# Mutating a nanobody against a bacterial sulfurtransferase

The target, a sulfurtransferase from a Piscirickettsiaceae bacterium (possibly one domain of it): MDISEIELDEYGFMKNHLQWSKAIGQALAKKDEIELTQAHWDIILFMQAYYDQYNHQPNARLFGQAIKKSLGAEKGSSIYLYKLFPDGPLKLANKYAGLPIPPSCI

The starting nanobody (VHH): QVQLVESGGGLVQAGGSLRLSCVVSGSTVSSRSIGWYRQAPGKQRELVAAIFRSGFTFYVDSVKGRFTISKDNAKKTVYLQMNSLKPEDTADYFCNLIAPEGDEEPVWGQGTQVTVSS

Computed backbone of the complex, before any changes:
């Protein structure tokens, strides 16, 4: 997937999330040298559903707590999430979901 | 509180079809994003398909083209139509809210077992 034609902001996040596709998400992660697995997709789709539902992102604390309720205590733990998203689970999950950079990550 | 109850599982031959039902109470289907998840023995529960409040749908690659998620707002039901079933689709299937609020306490149901024999 060639993402050179996708408009990105200064942080590498998509400017128009309506153009997002799974292939674009995979390409963004590959640029960060992250191979997206099923475990990654569970978290990314959680974030997309959250944003679709509420029109804003949670803060990092609420992010983990909401995942815990949806996917279980292990997947909502900081240790689990940072293994999947080393530079920051909230930040990277939103990046690969094609959503705006969360204000708390700026 | 929102409760979700799964049904429609069973034993089926490879290549066969099943339709799972997820009956939602305590909310409307049109106001929530609902996911179907599955859990094979010894593995973690994983998302399979989702239908968002907006109507957007998503499928993992292993089921895309074979499974269809849909909803019937009047019946408060989310469906997972599973076609061309394979032995690797064998699992307990669960539906749940994808993005509950932090103060919501959705409880995983008992699930519905799908067994695909070769």
């Amino acid at each position: 997937m060639d993402i050179s034609e996708i408009e990105l902001d200064e942080y590498g996040f998509m400017k128009n999330h309506l153009q997002w596709s799974k292939a674009i998400g995979q390409a963004l992660a590959k640029k960060d040298e992250i191979e997206l697995t099923q475990a990654h997709w569970d978290i990314i789709l959680f974030m997309q559903a959250y944003y679709d539902q509420y029109n804003h992102q949670p803060n990092a604390r609420l992010f983990g707590q909401a995942i815990k309720k949806s996917l279980g205590a292990e997947k909502g733990s900081s240790i689990y999430l940072y293994k999947l998203f080393p530079d920051g689970p909230l930040k990277l999950a939103n990046k690969y979901a094609g959503l705006p950079i969360p204000p708390s990550c700026i | 509180q929102v409760q979700l109850v799964e049904s429609g599982g069973g034993l089926v031959q490879a290549g066969g079809s099943l339709r799972l039902s997820c009956v939602v109470s305590g909310s409307t289907v049109s106001s929530r994003s609902i996911g179907w998840y599955r859990q094979a023995p010894g593995k973690q529960r994983e998302l399979v398909a989702a239908i968002f409040r907006s109507g957007f749908t998503f499928y993992v690659d292993s089921v895309k083209g074979r499974f269809t998620i849909s909803k019937d707002n009047a019946k408060k039901t989310v469906y997972l139509q599973m076609n061309s079933l394979k032995p690797e689709d064998t699992a307990d299937y669960f539906c749940n809210l994808i993005a509950p609020e932090g103060d919501e306490e959705p409880v995983w149901g008992q699930g519905t077992q799908v067994t695909v024999s070769s």

The site is mostly helical. It includes target K22, a stretch from Q38 to Y54, and K69, S70 and L71, with W20 and G72 in loops. The nanobody meets it through CDR2, CDR3 and some framework residues. Numbering runs sequentially along each chain and follows no antibody scheme.

All structures and outcomes here are computed predictions, and none has been tested by experiment. Each round mutates the best design so far, called the template, and is compared with it.

## Round 1: F52M/F58E

In CDR2, F52 rests against target Q48, A49 and D52, while F58 lies on target W20, K22, W41 and L45. What happens when both rings are replaced?

The pair is expected to hurt and is dropped. The model cannot place the variant reliably. A charged glutamate probably suits the tryptophan and leucine surface poorly, though either mutation could be responsible.

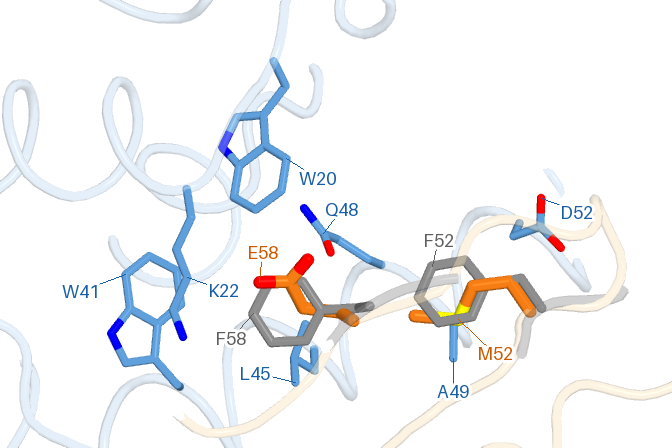
F52M/F58E near target W20, K22, W41, L45, Q48, A49 and D52, with old side chains gray, new ones orange and target residues blue. Here and below, any dashes link polar atoms that lie close in one sampled model; some don't hold up in repeat predictions, and the text doesn't count them.

## Round 2: G102Y

G102 in CDR3 makes a backbone hydrogen bond to target K69. Does a large side chain matter here?

No real change is expected, so the template stays. Y102 keeps the same bond and adds no contact, suggesting that this position works through its main chain.

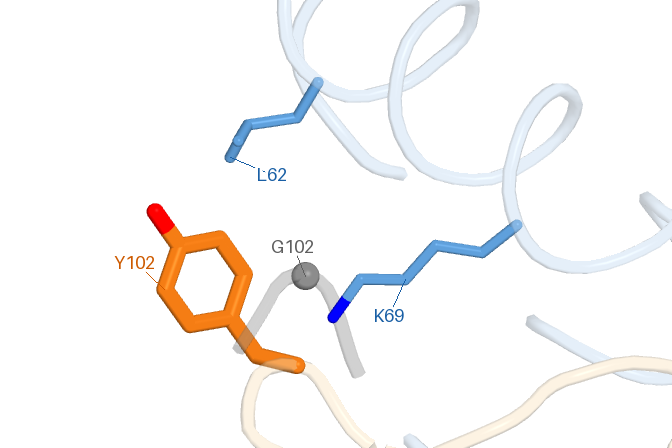
G102Y beside target L62 and K69.

## Round 3: F58I/L97F

F58 covers the patch around target W41 and L45, and the backbone of CDR3's L97 bonds to target S70. How do two hydrophobic swaps fare?

They are expected to hurt badly and are discarded. No dependable pose emerges. Isoleucine may cover the patch less well than a flat ring, or the bulkier F97 may disturb CDR3.

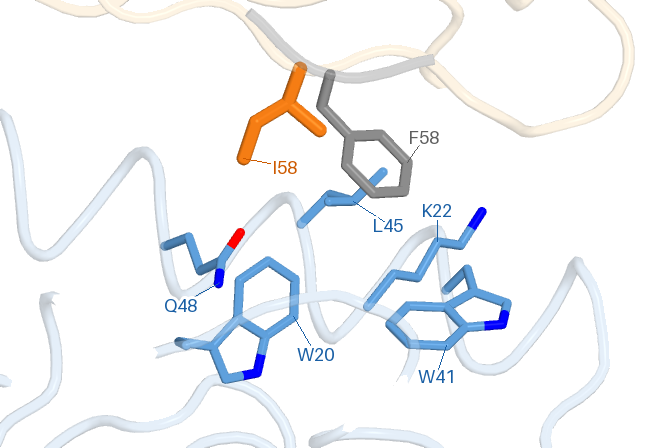
F58I with target W20, K22, W41, L45 and Q48.

## Round 4: F52L/E105I

F52 contacts target Q48, A49 and D52, while E105 in CDR3 only grazes target K69. What do aliphatic replacements do?

The expected effect is neutral, and neither is kept. L52 still meets target Q48 and A49, so the ring appears dispensable, and I105 finds no lasting partner. Binder Y59 gains a backbone bond to target K22 as L97 loses its bond to target S70.

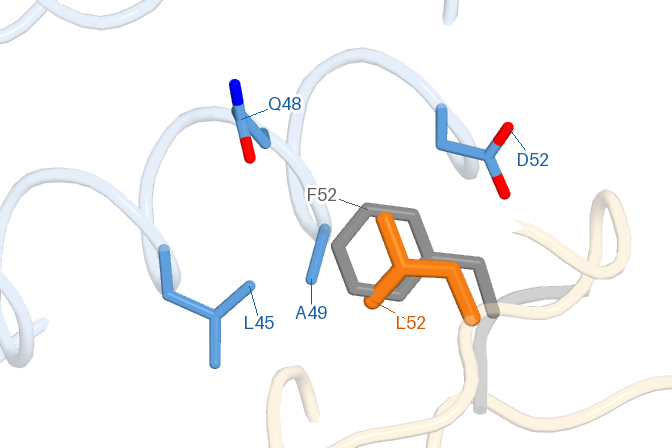
F52L against target L45, Q48, A49 and D52.

## Round 5: I98V

I98 in CDR3 leans on target F46 and A49, and its backbone bonds to target S70. What difference does one carbon fewer make?

Shortening it is expected to hurt, so isoleucine remains. V98 keeps target A49 and the bond but no longer reaches F46. That lost hydrophobic contact is the likely cost, although binder L97 also loses its bond and V60 picks up target Q38.

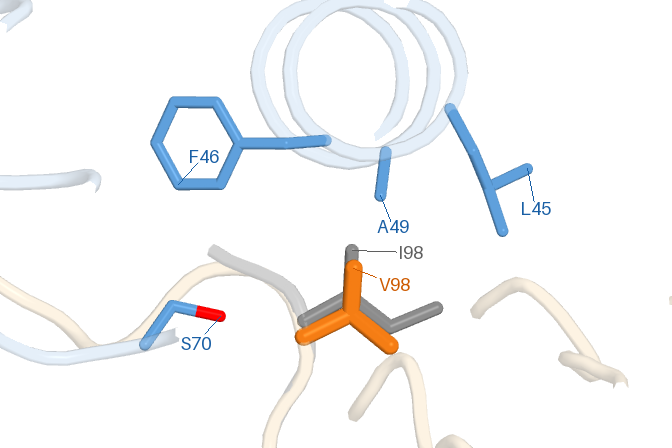
I98V among target L45, F46, A49 and S70.

## Round 6: F52Y/F58I

F52 sits by target A49 and F58 by target W41 and L45. What follows from adding a hydroxyl to the first and making the second aliphatic?

The combination is expected to hurt severely and is set aside. Its placement on the target is uncertain. F58I also appears in round 3, which casts suspicion on it, but it is never tested alone.

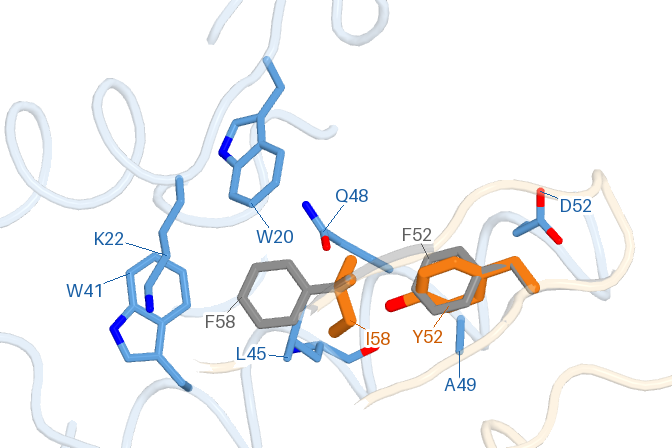
F52Y/F58I laid onto the template's pose, with target W20, K22, W41, L45, Q48, A49 and D52.

## Round 7: F52V/L97E

F52 lies along target Q48, A49 and D52, and L97 bonds through its backbone to target S70. How does the design respond to a valine and a glutamate?

This pair is expected to hurt, leaving the template unchanged. Without a trustworthy pose, the cause is open. Valine may be too short to reach the helix, or glutamate may unsettle the base of CDR3.

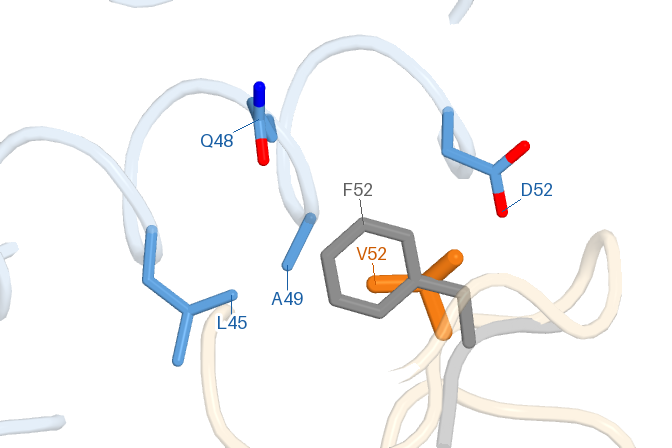
F52V near target L45, Q48, A49 and D52.

## Round 8: F52D/I98L

F52 touches target Q48, A49 and D52, and I98 touches target F46 and A49. What comes of an acid at one position and an isomer at the other?

Together they are expected to hurt a great deal, and both are dropped. The model settles on no convincing complex. An aspartate facing target D52 plausibly causes repulsion, though leucine's different branching may also contribute.

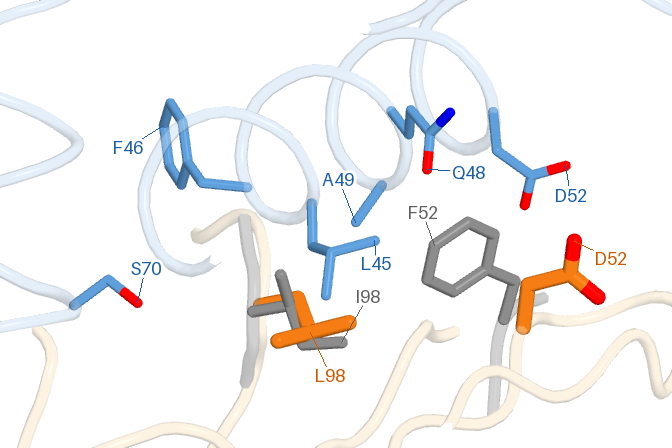
F52D/I98L laid onto the template's pose, with target L45, F46, Q48, A49, D52 and S70.

## Round 9: G102Y/E105W

G102's backbone bonds to target K69, which E105 brushes. What do two aromatics do beside this lysine?

They are expected to make little difference and are not retained. Y102 preserves the bond and W105 lies against target K69, while binder L97 loses its bond to target S70. Covering a flexible, probably exposed lysine may be worth little.

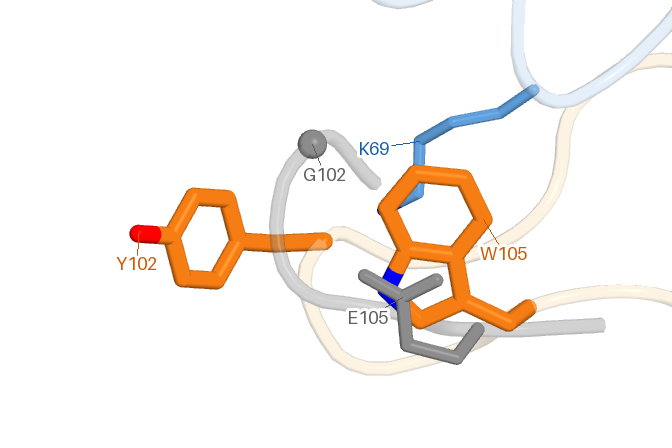
G102Y/E105W around target K69.

## Round 10: A99V

A99 in CDR3 rests on target A49 and Y50. What is the effect of two more methyl groups?

This mutation is expected to help greatly, and it enters the template. V99 keeps both contacts, extends to target F46 and Q53, and forms a backbone bond to Q53. It probably fills a largely hydrophobic hollow that alanine leaves partly empty. The gain comes even though binder Y37, L47 and L97 lose contacts with target L71, Q38 and S70, respectively.

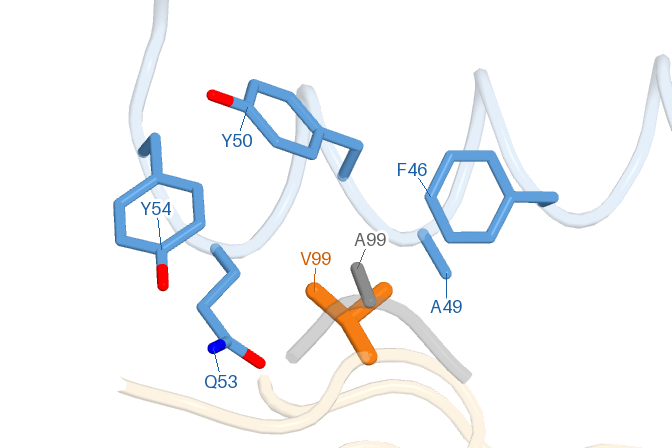
A99V among target F46, A49, Y50, Q53 and Y54.

## Round 11: S31T/A50Y

S31 in CDR1 skims target Q53, and A50 in CDR2 sits against target L45. How do larger residues fare here?

The pair is expected to hurt sharply, so the A99V template stands. T31 has no stable contact. Binder Y50 still touches target L45, but binder L47 no longer does, and CDR3's contacts shift. Crowding by the tyrosine is a likely, though unproven, explanation.

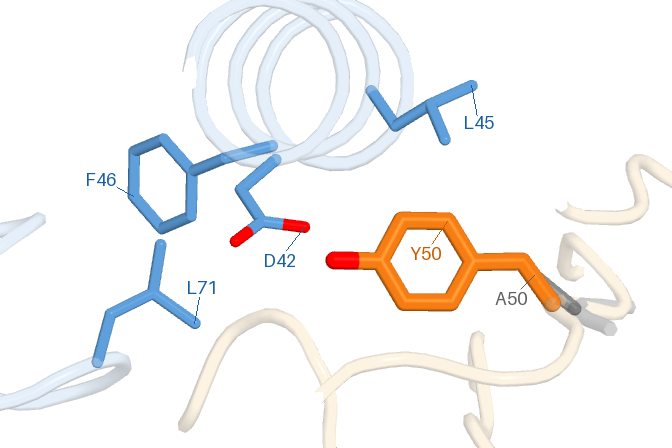
A50Y near target D42, L45, F46 and L71.

## Round 12: F52L/E105G

In this template F52 meets target L45, Q48, A49 and D52, while E105 lightly touches target K69. What happens when both shrink?

The change is expected to help, and both mutations are carried forward. L52 keeps all those partners except L45, G105 remains marginal, and binder E104 loses a backbone bond to target K69. These contacts do not explain the gain. F52L was part of a neutral pair on the earlier template, so neither mutation can take sole credit.

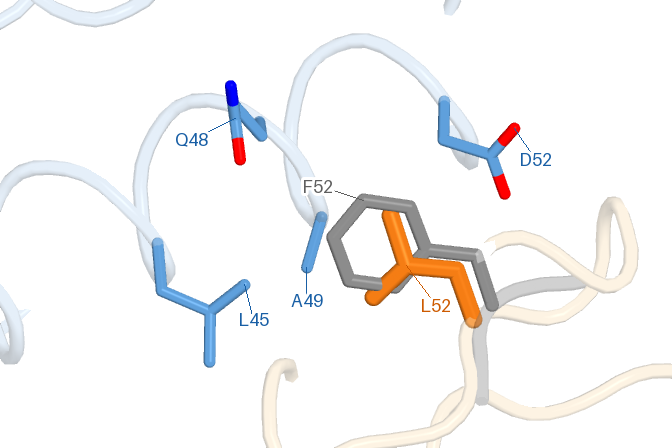
F52L alongside target L45, Q48, A49 and D52.

## Round 13: S54R

S54 in CDR2 hydrogen-bonds to target D52 through both backbone and side chain. Does a positive charge change matters?

It is expected to neither help nor hurt, and serine stays. R54 keeps the backbone bond, lies against target D52 and forms a salt bridge with it, while binder L52 loses touch with that residue. An exposed ion pair may be worth no more than the hydrogen bond it replaces.

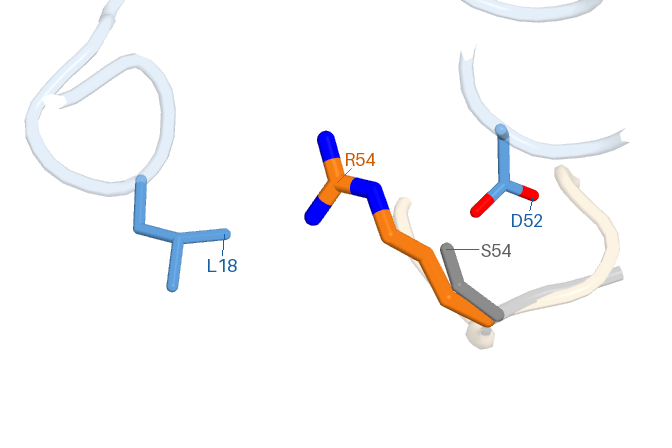
S54R with target L18 and D52.

## Round 14: R32H/L52H

R32 in CDR1 grazes target Q53, and L52 rests on target Q48, A49 and D52. What do two histidines bring?

They are expected to hurt and are not adopted. H32 stays peripheral. H52 touches target L45, Q48 and A49 and hydrogen-bonds to Q48, but binder I98 and P100 lose target F46 and K69, respectively. A polar ring may suit this spot less than leucine, although R32H could share the blame.

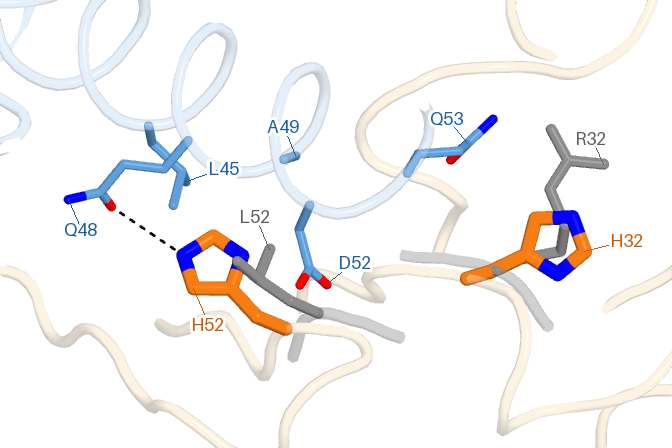
R32H/L52H near target L45, Q48, A49, D52 and Q53.

## Round 15: P100S/P106A

In CDR3, P100 lies on target K69 and S70, and P106 on K69. What happens without these prolines?

The result is expected to match the template, which is retained. S100 adds a backbone bond to target S70, and A106 bonds main chain to main chain with target K69. Unlike proline, both have an amide hydrogen to donate. Losses may offset this, as binder I98 gives up target F46 and S70 and V99 stops packing against target Q53.

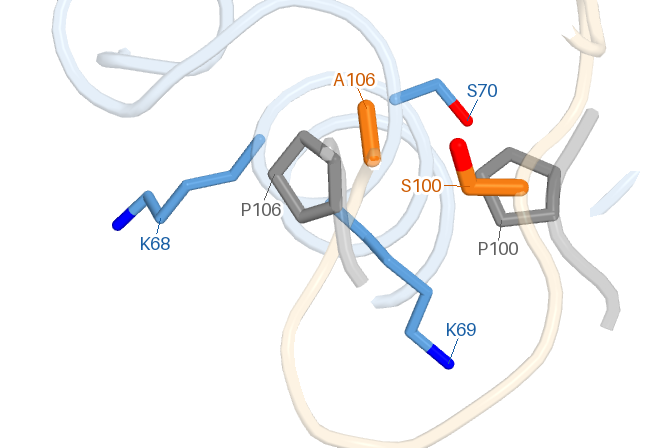
P100S/P106A beside target K68, K69 and S70.

## Round 16: S33Q/G105Y

S33 in CDR1 makes slight contact with target A49 and D52, as G105 does with target K69. How do longer side chains perform?

These are expected to hurt, and both are left behind. Q33 presses against target A49 and D52 and hydrogen-bonds to D52, while Y105 has no consistent partner. The added contacts offer no clear reason for the decline.

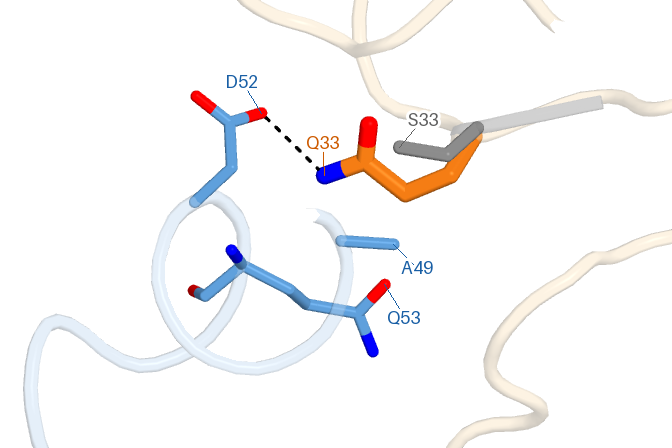
S33Q with target A49, D52 and Q53.

## Round 17: R53K/P100S

R53 in CDR2 bonds through its backbone to target D52 and also reaches the backbone of target Q53. P100 rests on target K69 and S70. How does this pairing fare?

It is expected to help and becomes the template. K53 keeps only the bond to target D52. S100 retains proline's contacts and adds a backbone bond to target S70, while binder E101 now lies against target Y54 and hydrogen-bonds to it. Binder I98 loses target F46 and S70, and P106 loses target K69. CDR3 may be settling into a better position, but P100S was part of a neutral pair in round 15, so the credit cannot be divided.

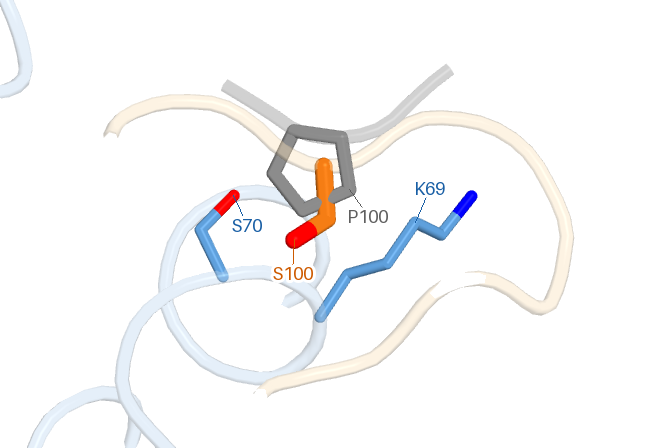
P100S against target K69 and S70.

## Round 18: D103Y/G105E

In CDR3, D103 has no regular contact and G105 just reaches target K69. What do a tyrosine and the original glutamate do?

No appreciable effect is expected, so the template holds. Y103 brushes target K69 and E105 bonds to the backbone of target A73. Meanwhile binder V99 loses its packing with target Q53, and E101 its bond to target Y54. The gains and losses may cancel.

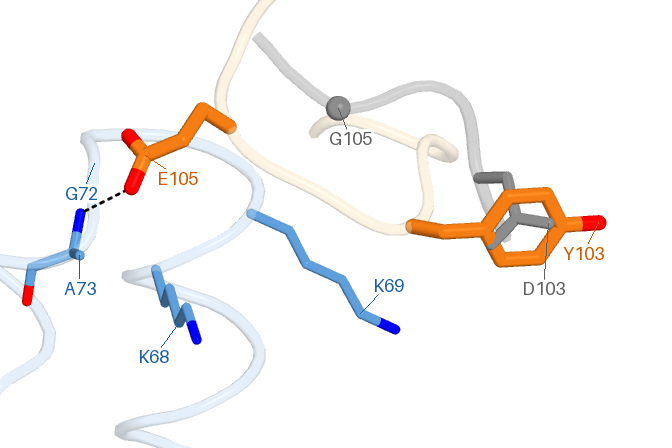
D103Y/G105E with the earlier binder laid onto the new pose, near target K68, K69, G72 and A73.

## The resulting design

The best design comes from round 17 and carries F52L/R53K/A99V/P100S/E105G. Its interface is modelled with confidence, and its predicted binding is far better than the starting nanobody's.

Its sequence: QVQLVESGGGLVQAGGSLRLSCVVSGSTVSSRSIGWYRQAPGKQRELVAAILKSGFTFYVDSVKGRFTISKDNAKKTVYLQMNSLKPEDTADYFCNLIVSEGDEGPVWGQGTQVTVSS

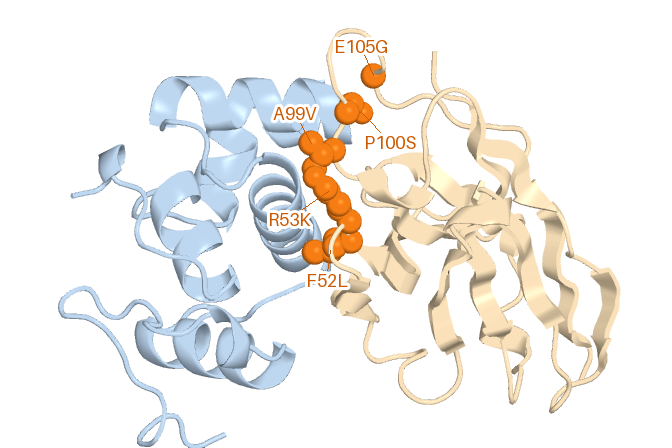
The final complex, with the target pale blue, the binder pale orange and side chains that differ from the start shown as orange spheres.

## What this target wants from a binder

The predictions favor close hydrophobic packing along the helix carrying target L45, F46, A49 and Y50. The clearest evidence is for valine over alanine at binder position 99. Beside it, isoleucine outperforms valine at 98, at least on the starting template. Leucine or phenylalanine suits 52, and the best design keeps a small A50 and an aromatic F58 against target L45, with F58 also covering W41.

Polar contacts surround this core. Binder K53 and S54 bond to target D52, Y59 and D61 to target K22, S100 to target S70, and E101 to target Q53 and Y54. Several use the main chain, so loop shape probably matters alongside side-chain identity.

The predictions discourage replacing F58 or L97, enlarging A50, and putting aspartate or histidine at 52, though each warning rests on paired mutations. They show no gain from a salt bridge at 54 or from aromatics at 102, 103 and 105, near target K69.